The target was a TIGR04076 family protein.

Target sequence: MKKCKITVLKKTLDEELAKEYGVEGLTACPMHRAGEVFYADYAKPEGLCDEAWKAIYQYVFALSHGAKDGLFYYGDWIRKPGVAICSCNDGLRPVIFKIEATDEESKIDYDPVE

Starting binder sequence: GRREILRYIERLVEIARARGFSENQVEYLRSLRYYVRDLEIDMIIALLEMFDRVWGPEIRADPDVYNEEFFRVVEEALALLRRLQ

Folding the sequences together gives this model.
Amino acid sequence: MKKCKITVLKKTLDEELAKEYGVEGLTACPMHRAGEVFYADYAKPEGLCDEAWKAIYQYVFALSHGAKDGLFYYGDWIRKPGVAICSCNDGLRPVIFKIEATDEESKIDYDPVE
Amino acid sequence: GRREILRYIERLVEIARARGFSENQVEYLRSLRYYVRDLEIDMIIALLEMFDRVWGPEIRADPDVYNEEFFRVVEEALALLRRLQ
Repeated sequence: MKKCKITVLKKTLDEELAKEYGVEGLTACPMHRAGEVFYADYAKPEGLCDEAWKAIYQYVFALSHGAKDGLFYYGDWIRKPGVAICSCNDGLRPVIFKIEATDEESKIDYDPVE
Repeated sequence: GRREILRYIERLVEIARARGFSENQVEYLRSLRYYVRDLEIDMIIALLEMFDRVWGPEIRADPDVYNEEFFRVVEEALALLRRLQ
């Protein structure tokens, strides 16, 4: 499998929804910054938000194994095959990620022991 | 339990190798073992469904590769996993 590069493309804050549903003073996500990069394949990389990982892990796994199309249930709306554009699960201030495979080989160095 | 899930994964890998699935496809299936240790059932379900979505159409369209038993075993594995949730 290949390592995937996960790039924080942008941080968001929906001002209208935040005003209606957010706590006073809600800001864009404090966990990440635009341009931040992680490398992953089968496990969450150190420093990536746990909620973000829950949202994106299946795309990381599929792209690590050479998936190009079919990543999303309802079609392929990303222009370039082999790229996923995803967000974390925060509905008020989602962090936006780009995920793509690299040329770096990655291997599982752990065997399950029963 | 874990052993039964591992048997299904091993069966899928065995069929995939015998039918000439790509190295990426075989490795994907084998790598599902990574999530069995901690019984990450939801991840295994999602990744089996992802496999079918990503490669299922091309596998079904290729008479040299297509195998009905493979997809039957996928459905059996999913049925087991859903009972364990």

All structures and binding effects described here were predicted by computation, and none was measured in an experiment.

## Mutant 1: Arg33Lys

Arg33Lys, in the binder's second helix, was predicted to be harmless, and the starting design remained the baseline. The arginine had rested against target Pro112, whereas the lysine only grazed Pro112 and Val113. Binder Arg37 also let go of target Tyr110, and binder Glu27 lost its hydrogen bond to the backbone of target Met1, suggesting that these contacts were not essential.

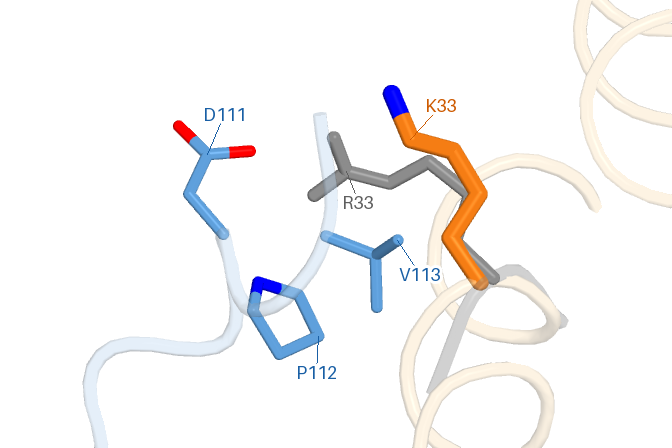
Arg33Lys, with the old side chain in gray, the new one in orange, and target Asp111, Pro112 and Val113 in blue. Here and below, any dashes link polar atoms that lie close in one sampled model; some don't hold up in repeat predictions, and the text doesn't count them.

## Mutant 2: Leu32Phe

One position earlier, Leu32Phe was predicted to be harmful and was dropped. The leucine had packed against target Phe61, but the phenylalanine found no lasting partner, and binder Arg37 again parted from target Tyr110. Although both side chains are hydrophobic, the larger, flatter ring probably could not settle where the leucine had.

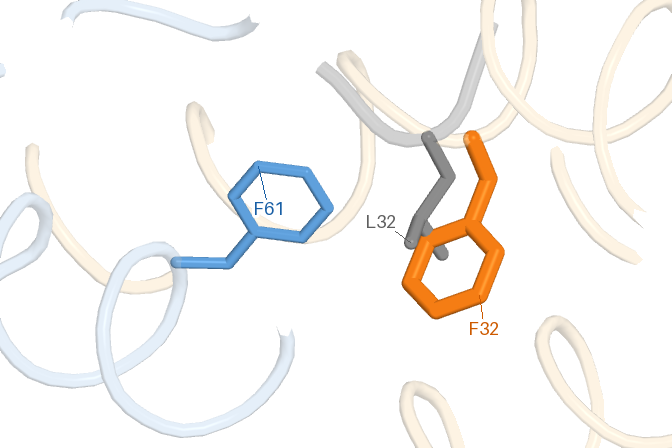
Binder Leu32Phe beside target Phe61.

## Mutant 3: Ala46Asp

In the binder's third helix, Ala46Asp was predicted to be helpful and entered the baseline. Alanine had scarcely reached target Tyr57 and Gln58, while aspartate packed against both and hydrogen-bonded to Tyr57. A carboxylate is a good acceptor for a tyrosine hydroxyl, and that pairing likely outweighed the contacts that binder Tyr34 and Arg37 lost with target Tyr110.

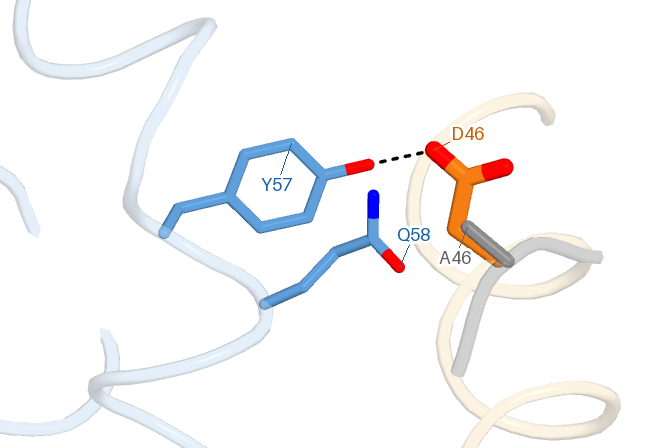
Binder Ala46Asp with target Tyr57 and Gln58.

## Mutant 4: Val54Glu

Val54Glu, farther along the third helix, was predicted to be very harmful and was rejected. Valine had made a hydrophobic contact with Ala67 in a target loop. Glutamate still touched that residue and added hydrogen bonds to the backbone of target Lys68, Asp69 and Gly70, but its negative charge sat close to that of Asp69. Repulsion and the cost of stripping water from a carboxylate may have exceeded anything the new bonds offered.

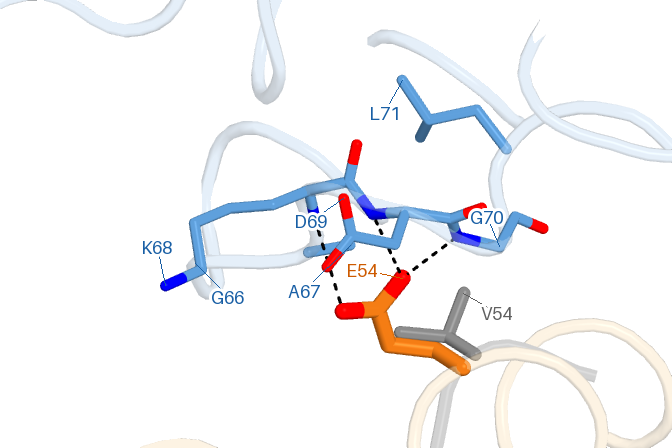
Binder Val54Glu and the target loop from Gly66 to Leu71.

## Mutant 5: Arg2His

The first-helix substitution Arg2His was predicted to be neutral, leaving the baseline unchanged. Arginine had only brushed target Glu114, and histidine made no persistent contact, so there was apparently little to lose. Binder Tyr34 regained its packing against target Tyr110 without evident benefit.

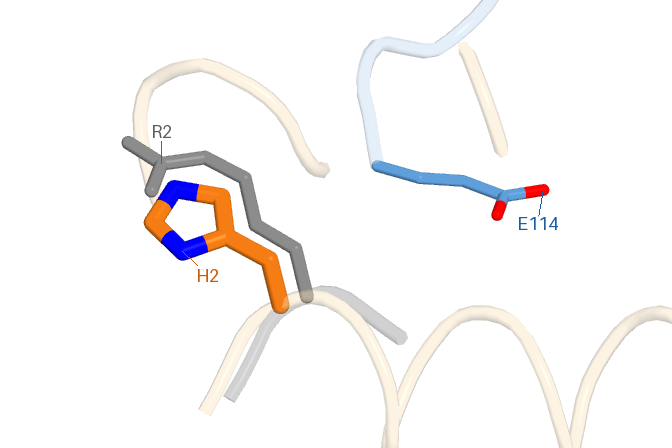
Binder Arg2His with target Glu114.

## Mutant 6: Tyr35Phe and Val54Ala

Together, Tyr35Phe and Val54Ala were predicted to be harmful, and neither was kept. Without its hydroxyl, the binder's ring at position 35 in the second helix still met target Phe61, but lost both its backbone hydrogen bond and its packing with target Tyr42. The alanine at binder position 54 hardly reached target Ala67. Either loss could explain the result, as neither substitution was tested alone.

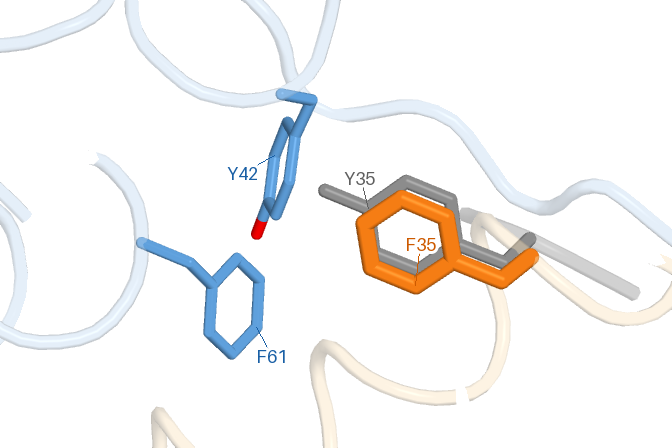
Binder Tyr35Phe with target Tyr42 and Phe61.

## Mutant 7: Glu27Tyr

Glu27Tyr, in the second helix, was predicted to be harmful and was set aside. Glutamate had lain against target Met1 and His65 and hydrogen-bonded to the Met1 backbone, while tyrosine kept only the His65 contact. Binder Tyr34 also traded target Met1 and Ile108 for Tyr110. The bulky ring may have been a poor fit at this part of the interface.

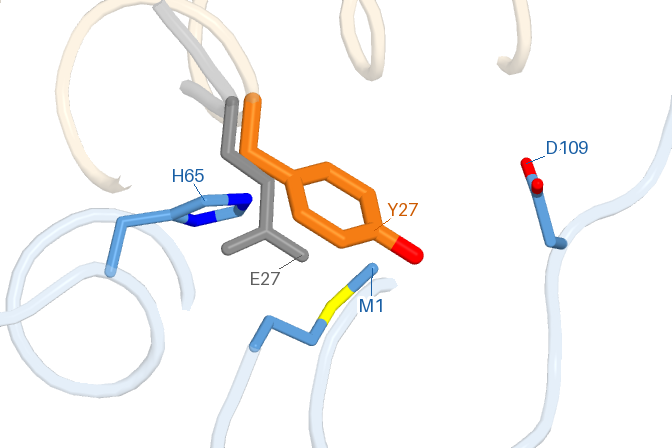
Binder Glu27Tyr with target Met1, His65 and Asp109.

## Mutant 8: Ser31Phe

Predicted to be strongly harmful, the second-helix substitution Ser31Phe was discarded. Serine had touched target Phe61 and hydrogen-bonded to target His65. Phenylalanine reached target Met1 and Phe61 but could not form that bond. It also seemed to crowd its neighbors, since binder Tyr34 lost target Met1 and Ile108, and binder Tyr35 no longer packed against target Tyr42. New contacts from binder Asn24 and Val54 did not compensate.

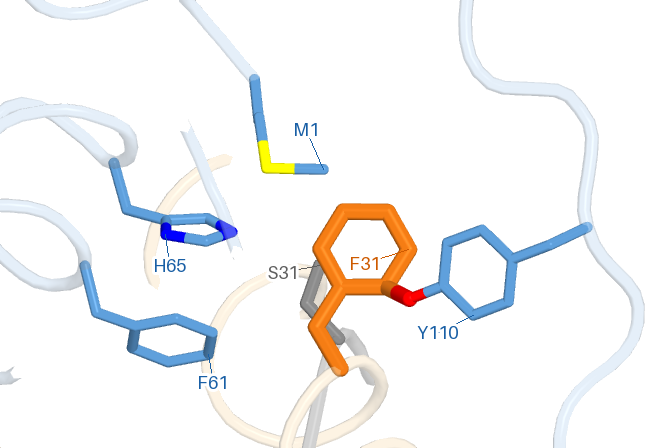
Binder Ser31Phe among target Met1, Phe61, His65 and Tyr110.

## Mutant 9: Leu47Thr

Leu47Thr was predicted to be harmful, so the baseline kept its leucine. From the third helix, that leucine spanned Tyr57, Gln58 and Phe61 on the target's helical surface, whereas threonine reached only Phe61. The shorter, more polar side chain probably left this largely aromatic patch poorly covered.

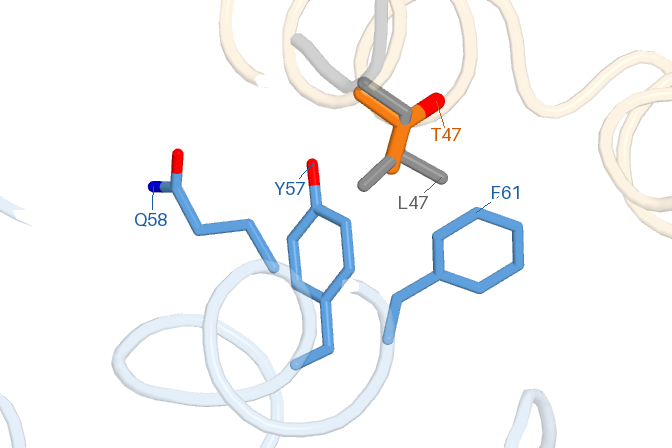
Binder Leu47Thr with target Tyr57, Gln58 and Phe61.

## Mutant 10: Arg33Gln and Arg37Leu

The second-helix pair Arg33Gln and Arg37Leu was predicted to be harmful and went no further. Glutamine preserved the contact with target Pro112, while leucine exchanged target Pro112 and Glu114 for Val113. Packing was also lost between binder Tyr34 and target Met1, and between binder Tyr35 and target Tyr42. Those shifts, or the removal of positive charge near the target's acidic tail, might be responsible, but the effects of the two substitutions could not be separated.

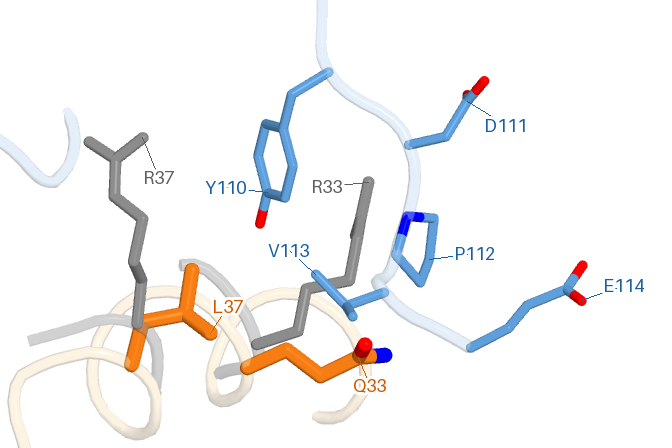
Binder Arg33Gln and Arg37Leu with the target stretch from Tyr110 to Glu114.

## Mutant 11: Glu27Lys and Glu49Asp

Combining Glu27Lys with the third-helix substitution Glu49Asp was predicted to be harmless, and the baseline stood. Lysine gave up target Met1 and only skimmed target His65, while aspartate lost a faint contact with target Tyr73. Meanwhile, binder Arg30 formed a salt bridge with target Asp111, and binder Arg53 hydrogen-bonded to target Gln58. These gains may have balanced the losses.

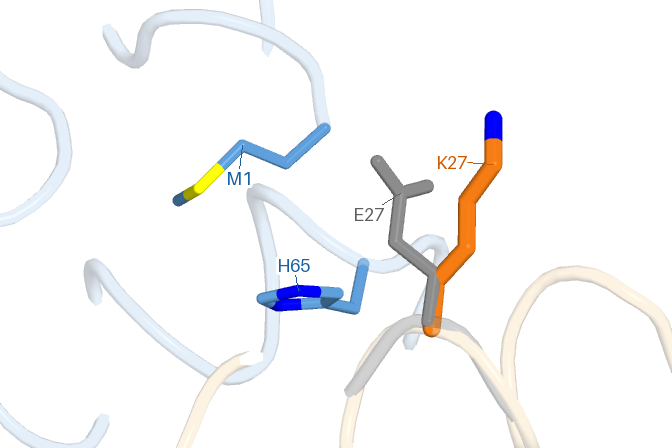
Binder Glu27Lys with target Met1 and His65.

## Mutant 12: Ser31Asn

Ser31Asn was predicted to be helpful and was carried forward. Like serine, asparagine packed against target Phe61 and hydrogen-bonded to target His65, so the contacts alone did not explain the gain. Its slightly longer side chain may have filled the space better while keeping a polar group within reach of the histidine.

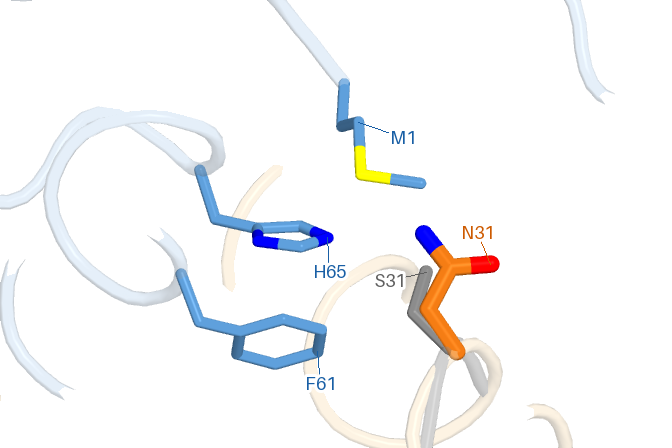
Binder Ser31Asn with target Met1, Phe61 and His65.

## Mutant 13: Arg17Glu and Leu84Gln

Arg17Glu in the first helix and Leu84Gln in the fourth were jointly predicted to be helpful, and both joined the baseline. Neither position made lasting contact with the target before or after, so the interface offered no explanation. A change in the binder's overall charge or surface polarity could have mattered, though neither substitution can be credited individually.

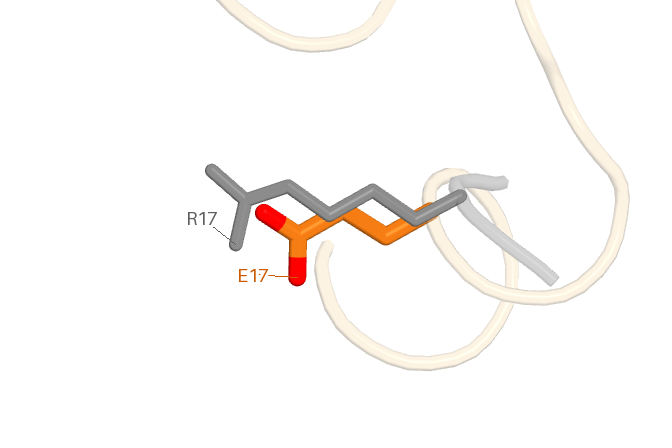
Binder Arg17Glu, with no target residue near enough to be shown.

## Mutant 14: Glu27Ser and Met43Ile

The mutant carrying Glu27Ser and Met43Ile was predicted to be harmful and was not retained. Serine lost the hydrogen bond to target Met1 and made only glancing contact with Met1 and His65. In the third helix, isoleucine lay against target Tyr57 as methionine had, while binder Trp55 lost target Ala67. The change at binder position 27 was the more visible, but the branched isoleucine could also have contributed.

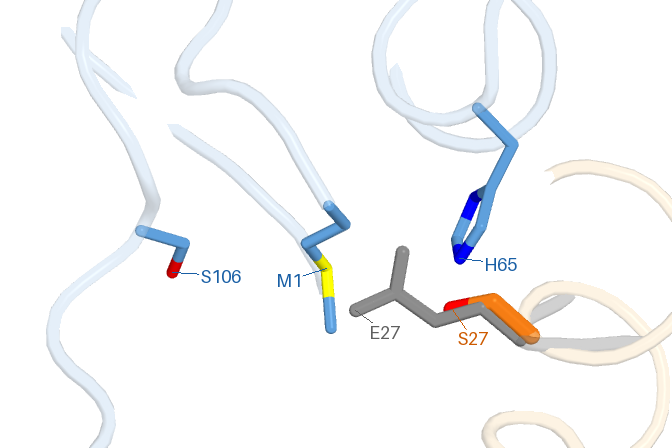
Binder Glu27Ser with target Met1, His65 and Ser106.

## Mutant 15: Glu27Tyr

On the updated baseline, Glu27Tyr was again predicted to be harmful, and glutamate stayed. Tyrosine lost the hydrogen bond and packing with target Met1, and this time it barely met target His65. The same outcome in two backgrounds supported the inference that the ring gave up the glutamate's contacts without supplying a useful replacement.

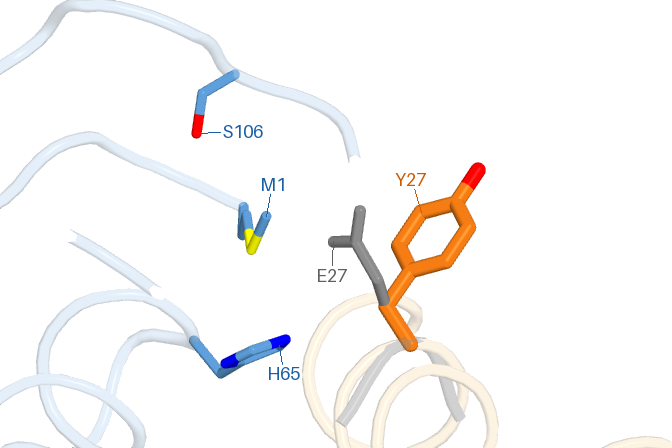
Binder Glu27Tyr with target Met1, His65 and Ser106.

## Mutant 16: Asn31Trp

Asn31Trp was predicted to be severely harmful and was rejected. In this baseline, asparagine packed against target Phe61 and Ile108 and hydrogen-bonded to target His65. Tryptophan touched all of these, plus target Met1 and Tyr42, but lost the hydrogen bond. Binder Leu32, Tyr34 and Trp55 also parted from target Phe61, Ile108 and Ala67, respectively. Although binder Glu27 picked up a bond to target His65, the large ring appeared to disrupt the surrounding packing, much as phenylalanine had.

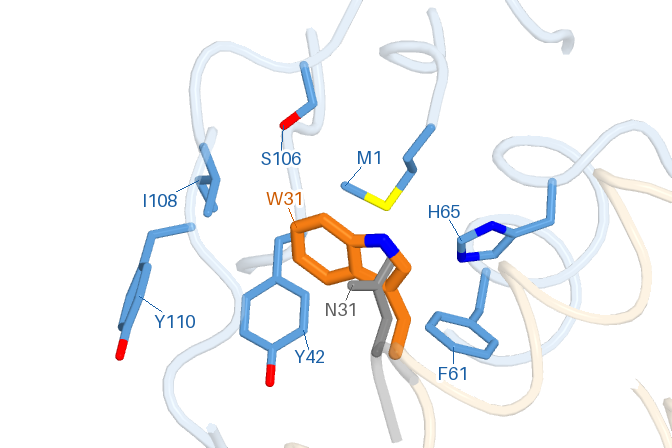
Binder Asn31Trp among target Met1, Tyr42, Phe61, His65 and Ile108.

## Mutant 17: Asn31Ser

Restoring the original residue with Asn31Ser was predicted to be very harmful, so asparagine remained. Serine kept the contact with target Phe61 and the hydrogen bond to target His65, but fell short of target Ile108. That suggested asparagine's extra reach mattered along with its polarity, although the visible difference was small for so large a penalty.

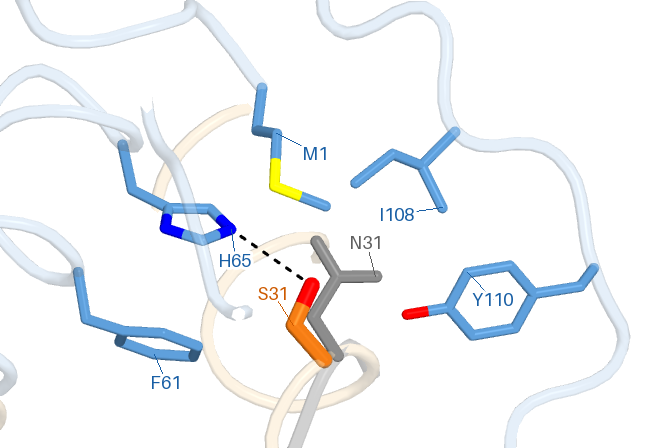
Binder Asn31Ser with target Phe61, His65 and Ile108.

## Mutant 18: Arg37Glu

The charge reversal Arg37Glu was predicted to be harmless but brought no gain, and it was not adopted. Arginine by now only grazed target Tyr110, and glutamate had no stable partner on the target. With so little contact, the charge at this binder position seemed to matter little.

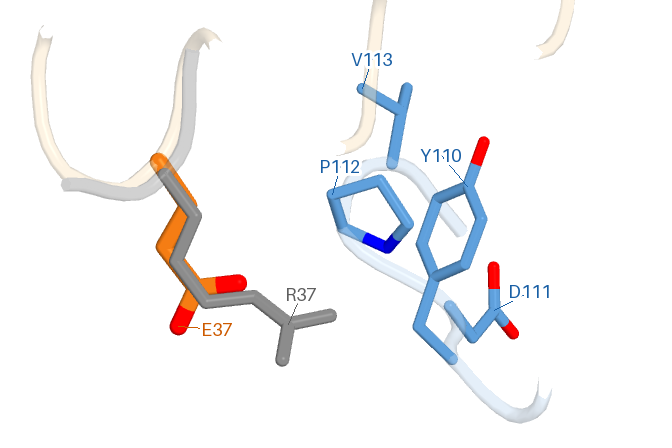
Binder Arg37Glu with target Tyr110, Asp111, Pro112 and Val113.

## The resulting design

The best design overall was mutant 13, which carried Arg17Glu, Ser31Asn, Ala46Asp and Leu84Gln. It was predicted to be far better than the starting binder, and its interface was modelled with confidence.

Final binder sequence: GRREILRYIERLVEIAEARGFSENQVEYLRNLRYYVRDLEIDMIIDLLEMFDRVWGPEIRADPDVYNEEFFRVVEEALALLRRQQ

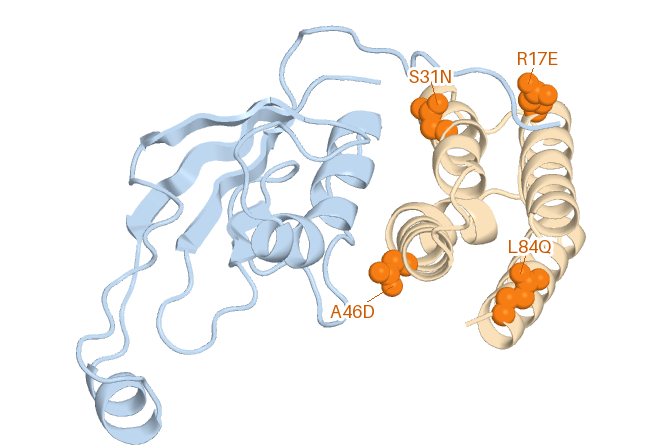
The final complex, with the target in pale blue, the binder in pale orange, and side chains that differ from the start as orange spheres.

## What the predictions favored

The predictions favored a binder whose second and third helices covered the target's helical surface from Tyr57 to His65 with well-fitted hydrophobic side chains. Binder Tyr28, Leu32, Tyr35 and Leu47 gathered around target Phe61, with leucine preferred over phenylalanine at position 32 and over threonine at 47. Binder Met50, Arg53, Val54 and Trp55 extended the interface onto the target loop from Ala67 to Tyr73, while binder Tyr34 met target Tyr42, Ile108 and Tyr110. Of these latter binder residues, only Val54 was varied.

Polar groups were favored where they fitted a specific partner. Binder position 31 did best with asparagine, which bonded to target His65 and reached target Ile108, and position 46 with aspartate, which bonded to target Tyr57. Binder Tyr35 and Glu27 hydrogen-bonded to the target backbone and looked worth keeping, though the tyrosine was changed only in a double mutant, and lysine was tolerated at 27 in another. Binder positions 2, 33 and 37 each accepted the single substitution tried, and Glu17 and Gln84 helped as a pair from outside the interface.

The predictions argued against tyrosine at binder position 27, and most strongly against a large aromatic ring or a return to serine at 31 and a negative charge at 54, beside target Asp69. Side chains that suited the available space and local charge were favored over those that simply touched more of the target.